# Side-chain swaps in a nanobody against a DUF3168 protein

The target was the DUF3168 domain-containing protein from *Laribacter hongkongensis*.

Target sequence: MASPEEKLVAAVSPLCAGRLFPDFAPLGTLRPYAIWQQVGGTDVVFVDGDTADQLGVRFQIEVWADTRQQASMLMRQIAATLSAPPVLAESQGGAAARTDDANLRGSMQDFIIWGDA

Starting nanobody, numbered sequentially: QVQLQESGGGLVQAGGSLRLSCKASGIIFSRYYFTWYRQAPGKERELVALIYVGGITFTVDSVKGRFTISRDNVQNTVYLEMNNLKPEDTAVYYCNAHLAGTPDTYWGQGTQVTVSS

The predicted pose of the binder on its target:
């Protein structure tokens, strides 16, 4: 019933007080926050006939915080939540540390989430 | 020029209901996602609810089940339907528009909601 994007939003948004955004966080967003991007192609699974019933979408998630510890901890929560039921996402590699021009500390990790088309 | 105009605020007794509106002009409405924020005296502005381009919504735990965000793409208006209002919901409520794929954001002037006991 839920799309990959719906599953992402439902699982991740509560962990950052709703501060989950596509592509870019709006200017002035309080920390911590998360962003997502769809990276790579969309997998399609055919079930009876020519129309796909399920999509596997690879999302790159970045979290940004005032400290490395905060960013790392939030990413661990995201990964644990996405990997558990009902989402059962596949994490892709380990989290990578990030820094931006605003002296924020980030963590980045990819996930494959399956859901309805 | 982008303009957001909030309306629907006012004074209401605890347990009452209000519907806030945010009318947007000067934008291609369907390309934006919208957030309602609120700020009570002496407190930081907080995210209350968010509606993405595709219609997926998120509402913070403190108002979940009582507040509903929605959008009308024909009238270029975002709503916040607030039920079972409590004194702690008293705040200035702000509409914020976010152009998907960019950090660009636009704020309304805010509308006061006051909930008396």
């Amino acid at each position: 019933m839920a799309s990959p994007e719906e599953k992402l939003v439902a699982a991740v948004s509560p962990l950052c007080a709703g501060r989950l955004f596509p592509d870019f966080a709006p200017l002035g967003t309080l920390r911590p926050y998360a962003i997502w991007q769809q990276v790579g192609g969309t997998d399609v699974v055919f079930v009876d006939g020519d129309t796909a019933d399920q999509l596997g979408v690879r999302f790159q998630i970045e979290v940004w915080a005032d400290t490395r510890q905060q960013a790392s901890m939030l990413m661990r929560q995201i990964a644990a939540t996405l990997s558990a039921p009902p989402v059962l996402a596949e994490s892709q590699g380990g989290a990578a540390a990030r820094t931006d021009d605003a002296n924020l500390r980030g963590s980045m990790q990819d996930f494959i989430i399956w859901g309805d088309a | 020029q982008v303009q957001l105009q909030e309306s629907g605020g006012g004074l209401v007794q605890a347990g009452g209901s209000l519907r806030l509106s945010c009318k947007a002009s000067g934008i291609i409405f369907s390309r934006y996602y919208f957030t309602w924020y609120r700020q009570a005296p002496g407190k930081e502005r907080e995210l209350v609810a968010l509606i993405y381009v595709g219609g997926i919504t998120f509402t913070v735990d403190s108002v979940k089940g009582r507040f509903t965000i929605s959008r009308d793409n024909v009238q270029n208006t975002v709503y916040l339907e607030m039920n079972n209002l409590k004194p702690e919901d008293t705040a200035v409520y702000y509409c914020n528009a976010h152009l998907a794929g960019t950090p660009d954001t636009y704020w309304g002037q805010g509308t006061q909601v006051t909930v008396s006991s």

All structures and binding effects described here were predicted by computation, not measured at the bench.

## p.Thr102Asp/p.Pro103Ser

The p.Thr102Asp/p.Pro103Ser swaps in CDR3 likely made a far poorer binder than the starting design, which remained the baseline. Binder Thr102 had only grazed target Phe24, but Pro103 had rested against target Phe24 and Leu27, sharing a main-chain hydrogen bond with the latter. The mutant could not be placed reliably. Losing proline's rigidity may have loosened the loop, though the new charge could also have contributed.

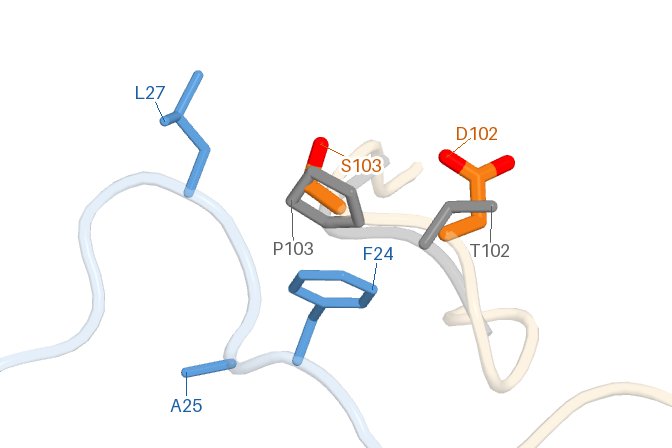
The p.Thr102Asp/p.Pro103Ser swaps near target Phe24, Ala25 and Leu27, with old side chains gray, new ones orange and target residues blue. Each close-up shows one of several predicted models, with close polar atoms joined by dashes; the text goes by what most predictions agree on, which may be fewer bonds.

## p.Gly54Ser

The p.Gly54Ser mutant was expected to bind more strongly than the baseline. Glycine at this CDR2 position had made no consistent contact, whereas serine hydrogen-bonded to target Glu5. A small donor beside that helical carboxylate probably explained the gain, and Ser54 joined the baseline.

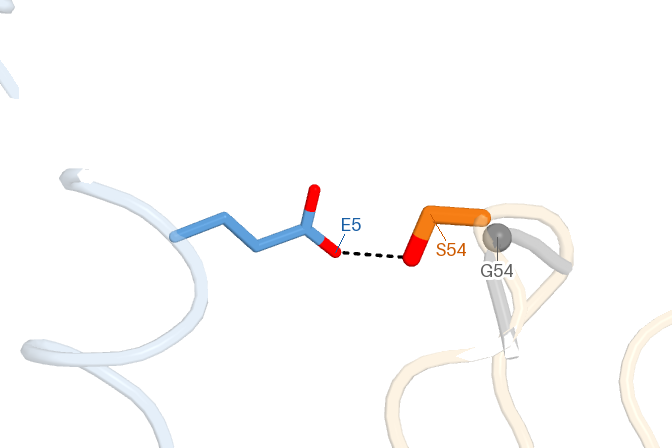
The p.Gly54Ser swap beside target Glu5.

## p.Thr102Ile/p.Pro103Arg

In the prediction, p.Thr102Ile/p.Pro103Arg seemed to hurt binding, and it was dropped. Binder Ile102 skimmed target Phe24 as threonine had. Arg103 met target Phe24 and Leu27, where proline in this baseline met only Phe24. Binder Ala100 also reached target Pro22, and the Gly101 backbone hydrogen-bonded to target Asp23. These added contacts did not explain the decline.

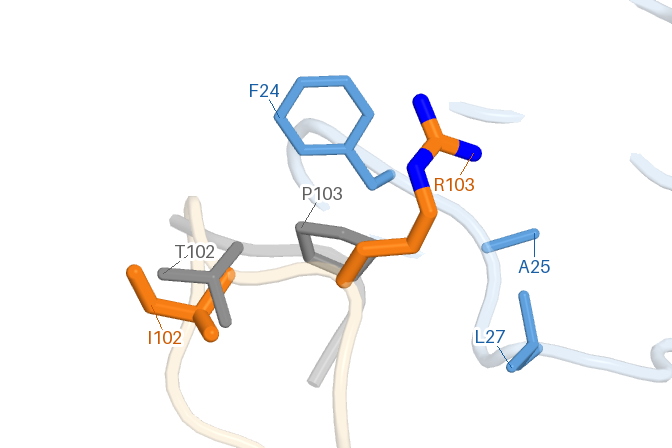
The p.Thr102Ile/p.Pro103Arg swaps near target Phe24, Ala25 and Leu27.

## p.Tyr33Gln/p.Thr102Ser

With p.Tyr33Gln/p.Thr102Ser, predicted binding was greatly weakened, so the baseline stood. The binder's CDR1 Tyr33 had lain against target Phe21 and Pro22, while Thr102 was peripheral. No dependable complex emerged. Trading an aromatic face for a flexible amide seemed the likelier cause, although the swaps were not separated.

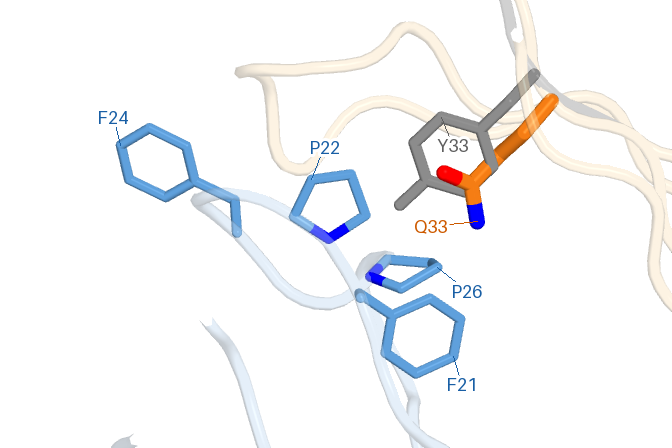
The p.Tyr33Gln swap near target Phe21, Pro22, Phe24 and Pro26.

## p.Tyr33Trp/p.Phe58Arg

The p.Tyr33Trp/p.Phe58Arg pair was computed to destabilize the complex severely and was discarded. Binder Phe58, in CDR2, had covered target Ser13, Pro14 and Gly18, where a helix gives way to a loop. The mutant had no trustworthy binding geometry. Charged arginine may have suited that patch poorly, or tryptophan may have been too bulky for tyrosine's place against target Phe21 and Pro22.

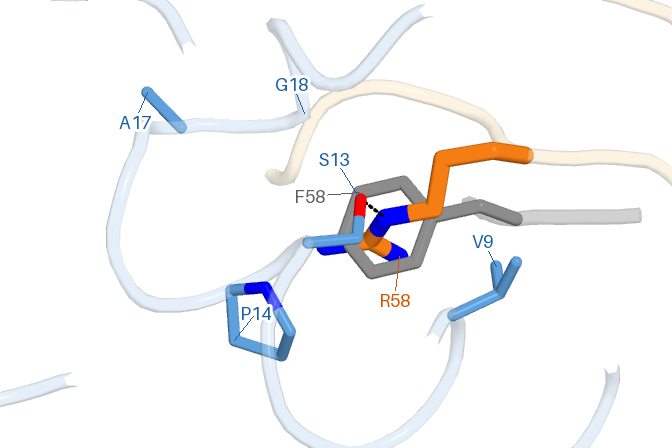
The p.Phe58Arg swap near target Ser13, Pro14 and Gly18.

## p.Leu50Tyr

The p.Leu50Tyr swap in CDR2 likely gave a poorer binder than the baseline and was not kept. Leucine had leaned on target Phe21; tyrosine instead contacted target Val9 and Gly18 and hydrogen-bonded to Ser13. Binder Tyr52 also gained a hydrogen bond to target Trp36. The new polar contacts apparently did not compensate for the lost hydrophobic fit against Phe21.

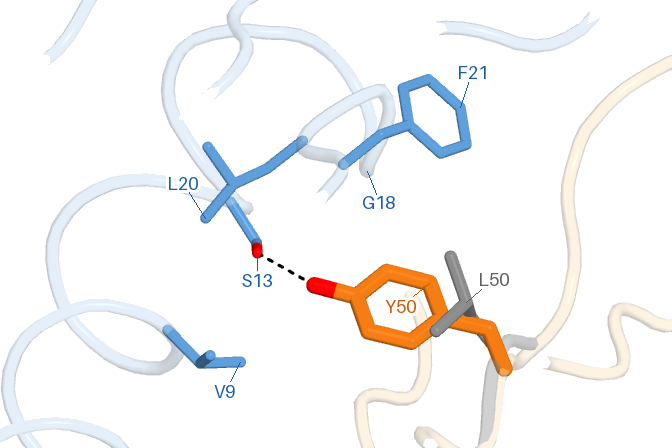
The p.Leu50Tyr swap among target Val9, Ser13, Gly18 and Phe21.

## p.Tyr33Arg/p.Gly101Arg

The p.Tyr33Arg/p.Gly101Arg mutant was expected to bind far more weakly than the baseline and was set aside. It removed the binder's ring from target Phe21 and Pro22, and put a long cation where CDR3 Gly101 had just brushed target Asp23 and Phe24. Without a credible bound arrangement, lost packing could not be distinguished from crowding or loop strain.

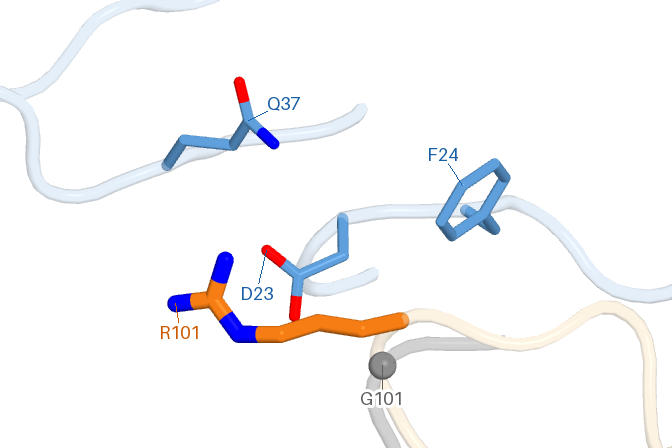
The p.Gly101Arg swap, laid onto the earlier design's pose, near target Asp23, Phe24 and Gln37.

## p.His98Met/p.Thr105Ala

In the model, p.His98Met/p.Thr105Ala seemed to help binding. Binder His98 had contacted target Ala25 and Pro26, and Thr105 had also met Pro26. Methionine kept only Pro26, which alanine scarcely reached. Elsewhere, however, binder framework Leu47 gained target Phe21, Ala100 gained target Pro22, and the Gly101 backbone hydrogen-bonded to target Asp23. The less polar pair may have let CDR3 settle more comfortably. Both swaps entered the baseline, their separate contributions unknown.

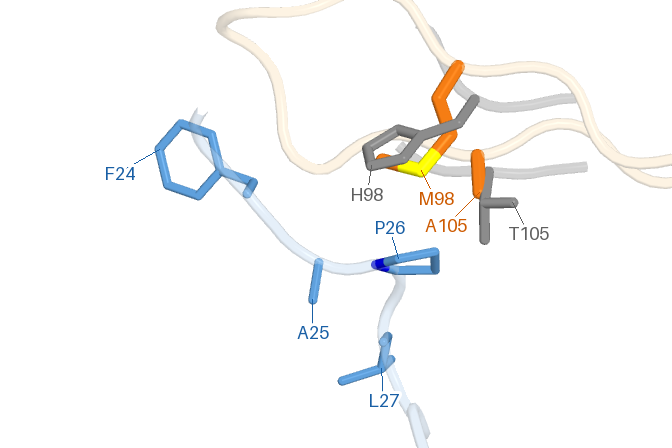
The p.His98Met/p.Thr105Ala swaps along target Phe24, Ala25, Pro26 and Leu27.

## p.Met98His/p.Pro103Gly

For p.Met98His/p.Pro103Gly, predicted binding was weakened, and the baseline held. The binder's restored histidine spanned target Phe24, Ala25 and Pro26, more than methionine had. But Gly103 largely gave up proline's contact with target Phe24, and binder Ala100 left target Pro22. A floppier CDR3 was a plausible cause, though the reversion at 98 may have shared the blame.

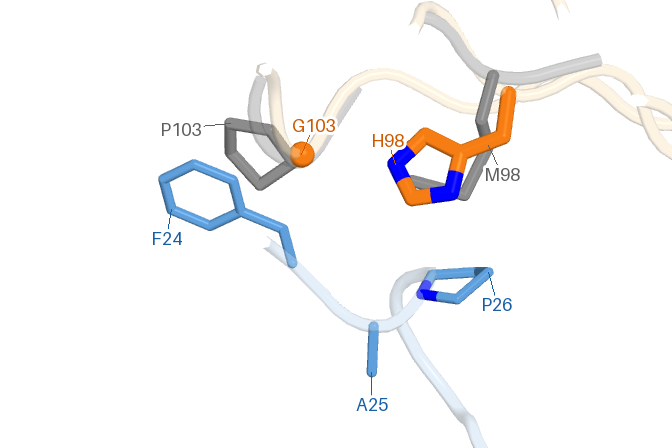
The p.Met98His/p.Pro103Gly swaps near target Phe24, Ala25 and Pro26.

## p.Ile56Leu/p.Phe58Leu

The CDR2 pair p.Ile56Leu/p.Phe58Leu greatly destabilized the modelled complex and was rejected. Binder Leu56 retained isoleucine's contacts with target Glu5, Glu6 and Val9, while Leu58 kept target Ser13 and Gly18 but lost Pro14. Binder Leu47 and Ala100 also parted from target Arg19 and Pro22, respectively, although Met98 gained target Phe24. Aromatic rings stack well on proline, so that loss may have made these mild-looking swaps costly.

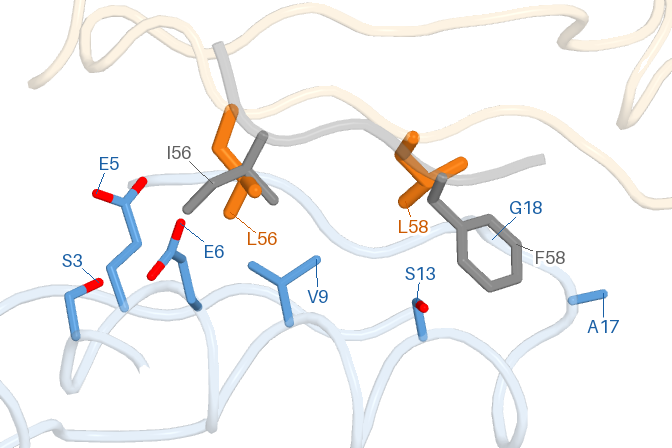
The p.Ile56Leu/p.Phe58Leu swaps near target Glu5, Glu6, Val9, Ser13 and Gly18.

## p.Ser54Gly/p.Ala105Asp

Introducing p.Ser54Gly/p.Ala105Asp likely produced a poorer binder, leaving the baseline in place. Binder Gly54 forfeited the hydrogen bond to target Glu5, while Asp105 engaged target Pro26 more fully than alanine had. Binder Phe58 added target Ala17, and Met98 added target Phe24. The decline fitted serine's earlier benefit, though a carboxylate against a nonpolar proline could have carried its own cost.

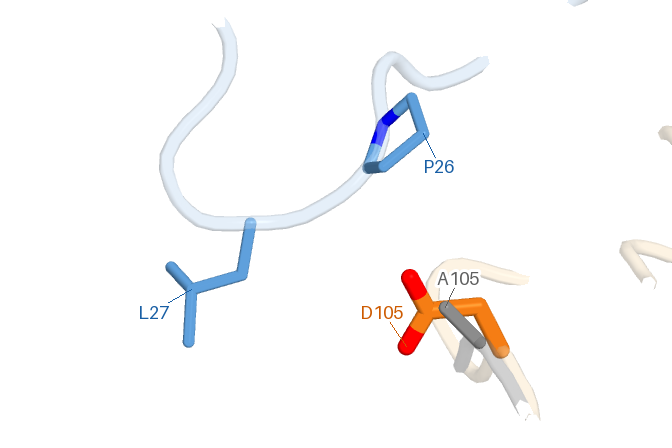
The p.Ala105Asp swap beside target Pro26 and Leu27.

## p.Tyr33His/p.Thr102Trp

The p.Tyr33His/p.Thr102Trp mutant was expected to show much weaker binding and went no further. Binder His33 kept target Pro22 but lost Phe21, and Trp102, for all its bulk, still only grazed target Phe24. Binder Leu47 also lost target Phe21 and Ala100 lost target Pro22, while Met98 gained target Phe24. The smaller, more polar ring at 33 probably covered this hydrophobic patch less well.

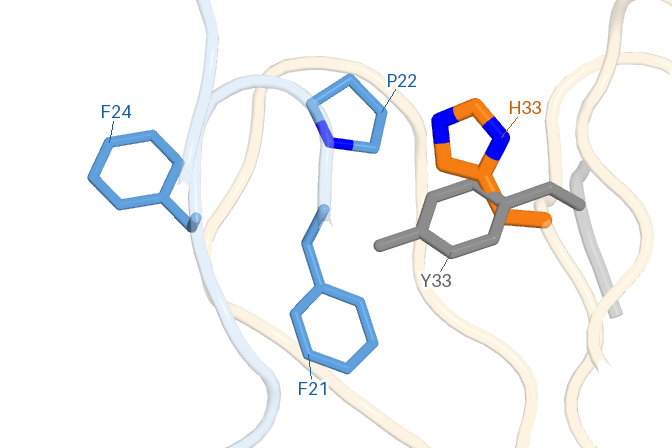
The p.Tyr33His swap near target Phe21, Pro22 and Phe24.

## p.Leu50Ile/p.Ala100Gln

Together, p.Leu50Ile/p.Ala100Gln appeared to help predicted binding, and both swaps joined the baseline. Each binder position kept its partner: target Phe21 for Ile50 and target Pro22 for Gln100. The gains lay nearby, where binder Tyr33 hydrogen-bonded to the backbone of target Phe24 and Met98 settled against the same residue. This suggested a subtle reseating, attributable to neither swap alone.

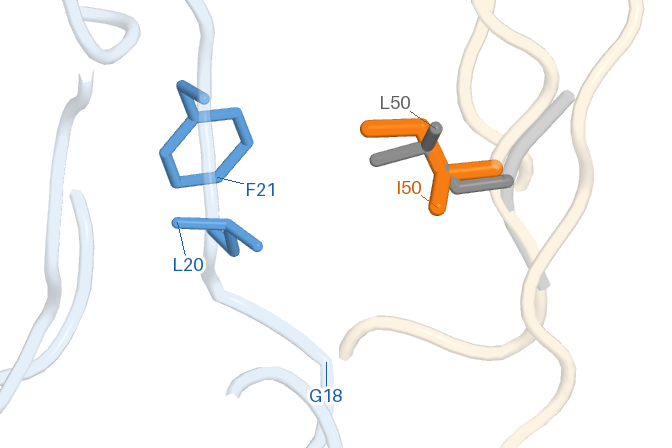
The p.Leu50Ile swap near target Gly18, Leu20 and Phe21.

## p.Phe58Arg/p.Thr102Val

With p.Phe58Arg/p.Thr102Val, computed binding fell far below the baseline, which was retained. No reliable placement was found. Binder Thr102 had hardly reached target Phe24, so suspicion fell on removing the Phe58 ring from target Ser13, Pro14 and Gly18, as in the earlier Arg58 mutant.

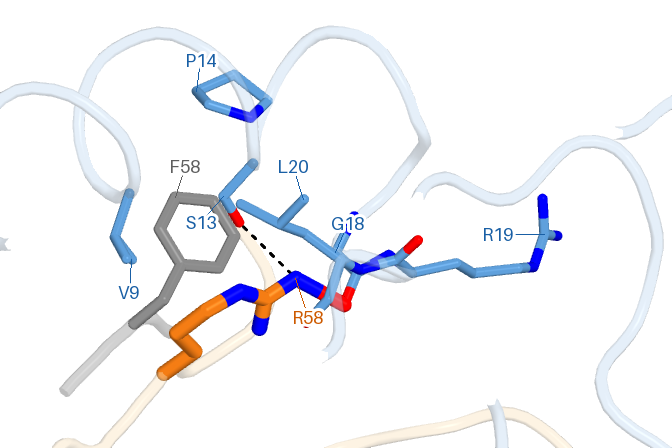
The p.Phe58Arg swap beside target Ser13, Pro14, Gly18 and Arg19.

## p.Ser54Tyr/p.Phe58Leu

The p.Ser54Tyr/p.Phe58Leu pair was predicted to destabilize the complex sharply and was dropped. A bulky ring replaced the binder's small hydrogen-bond partner for target Glu5, while the aromatic cover over target Ser13, Pro14 and Gly18 disappeared. Either could have mattered, and the mutant's orientation was too uncertain to tell.

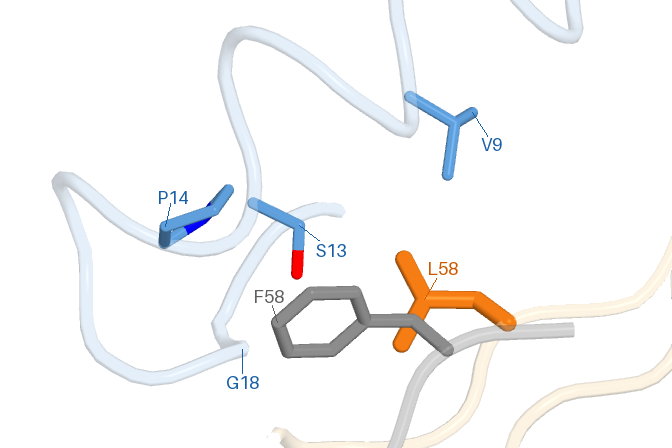
The p.Phe58Leu swap near target Val9, Ser13, Pro14 and Gly18.

## p.Ile50Tyr/p.Tyr52Val

The CDR2 swaps p.Ile50Tyr/p.Tyr52Val likely made a far poorer binder than the baseline and were not adopted. Binder Ile50 had contacted target Phe21, and Tyr52 had nestled among target Val9, Pro22 and Trp36, hydrogen-bonding to the target's Leu20 backbone. No convincing complex was obtained. Tyr50 had already been unfavorable alone, and valine, lacking tyrosine's reach and hydroxyl, probably compounded the damage.

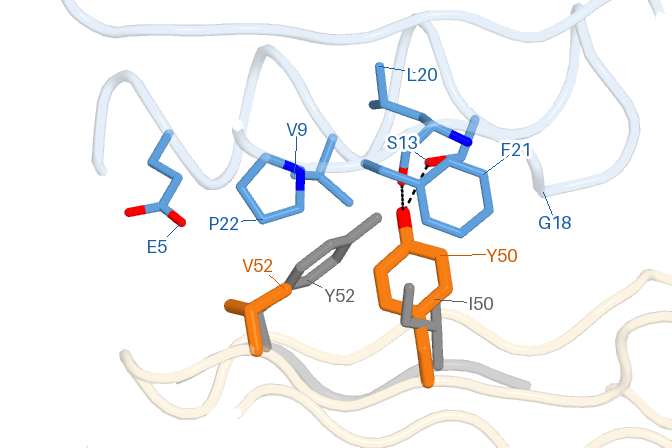
The p.Ile50Tyr/p.Tyr52Val swaps near target Val9, Leu20, Phe21 and Pro22.

## The resulting design

The best design carried p.Leu50Ile/p.Gly54Ser/p.His98Met/p.Ala100Gln/p.Thr105Ala. It was predicted to bind far better than the start, and its interface was modelled with confidence.

Final sequence: QVQLQESGGGLVQAGGSLRLSCKASGIIFSRYYFTWYRQAPGKERELVAIIYVSGITFTVDSVKGRFTISRDNVQNTVYLEMNNLKPEDTAVYYCNAMLQGTPDAYWGQGTQVTVSS

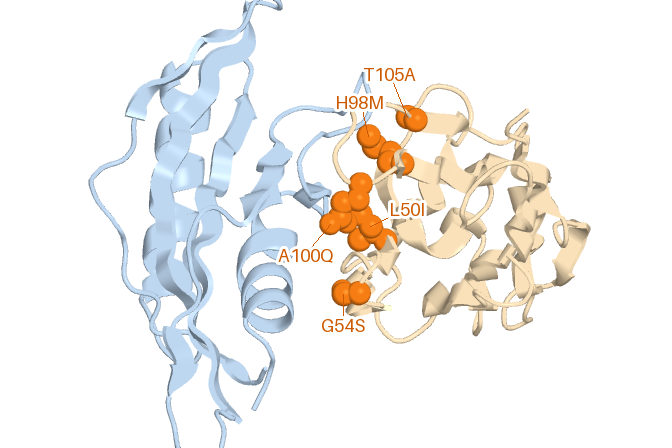
The whole final complex, with the target pale blue, the binder pale orange and side chains that differ from the start as orange spheres.

## What this target wanted from a binder

The predictions favored an aromatic core on the binder: Tyr33 against target Phe21 and Pro22, Tyr52 among target Val9, Pro22 and Trp36, and Phe58 over target Ser13, Pro14 and Gly18. Every mutant that replaced one fared far worse, though each also carried another swap.

Around that core, they favored an aliphatic residue at binder position 50 facing target Phe21, and a small donor, Ser54, for target Glu5. Binder Ile56 lay along the target's Glu5 to Val9 stretch, and framework Leu47 and Glu44 extended the interface. In CDR3, the preferred combination was Met98, Gln100, Gly101, Pro103 and Ala105, beside the target loop from Pro22 to Pro26.

The predictions argued against tyrosine at binder position 50 and, less directly, against replacing Pro103 or introducing arginine at the positions tried. Extra contacts alone were a poor guide, since several mutants gained them while their predicted binding weakened.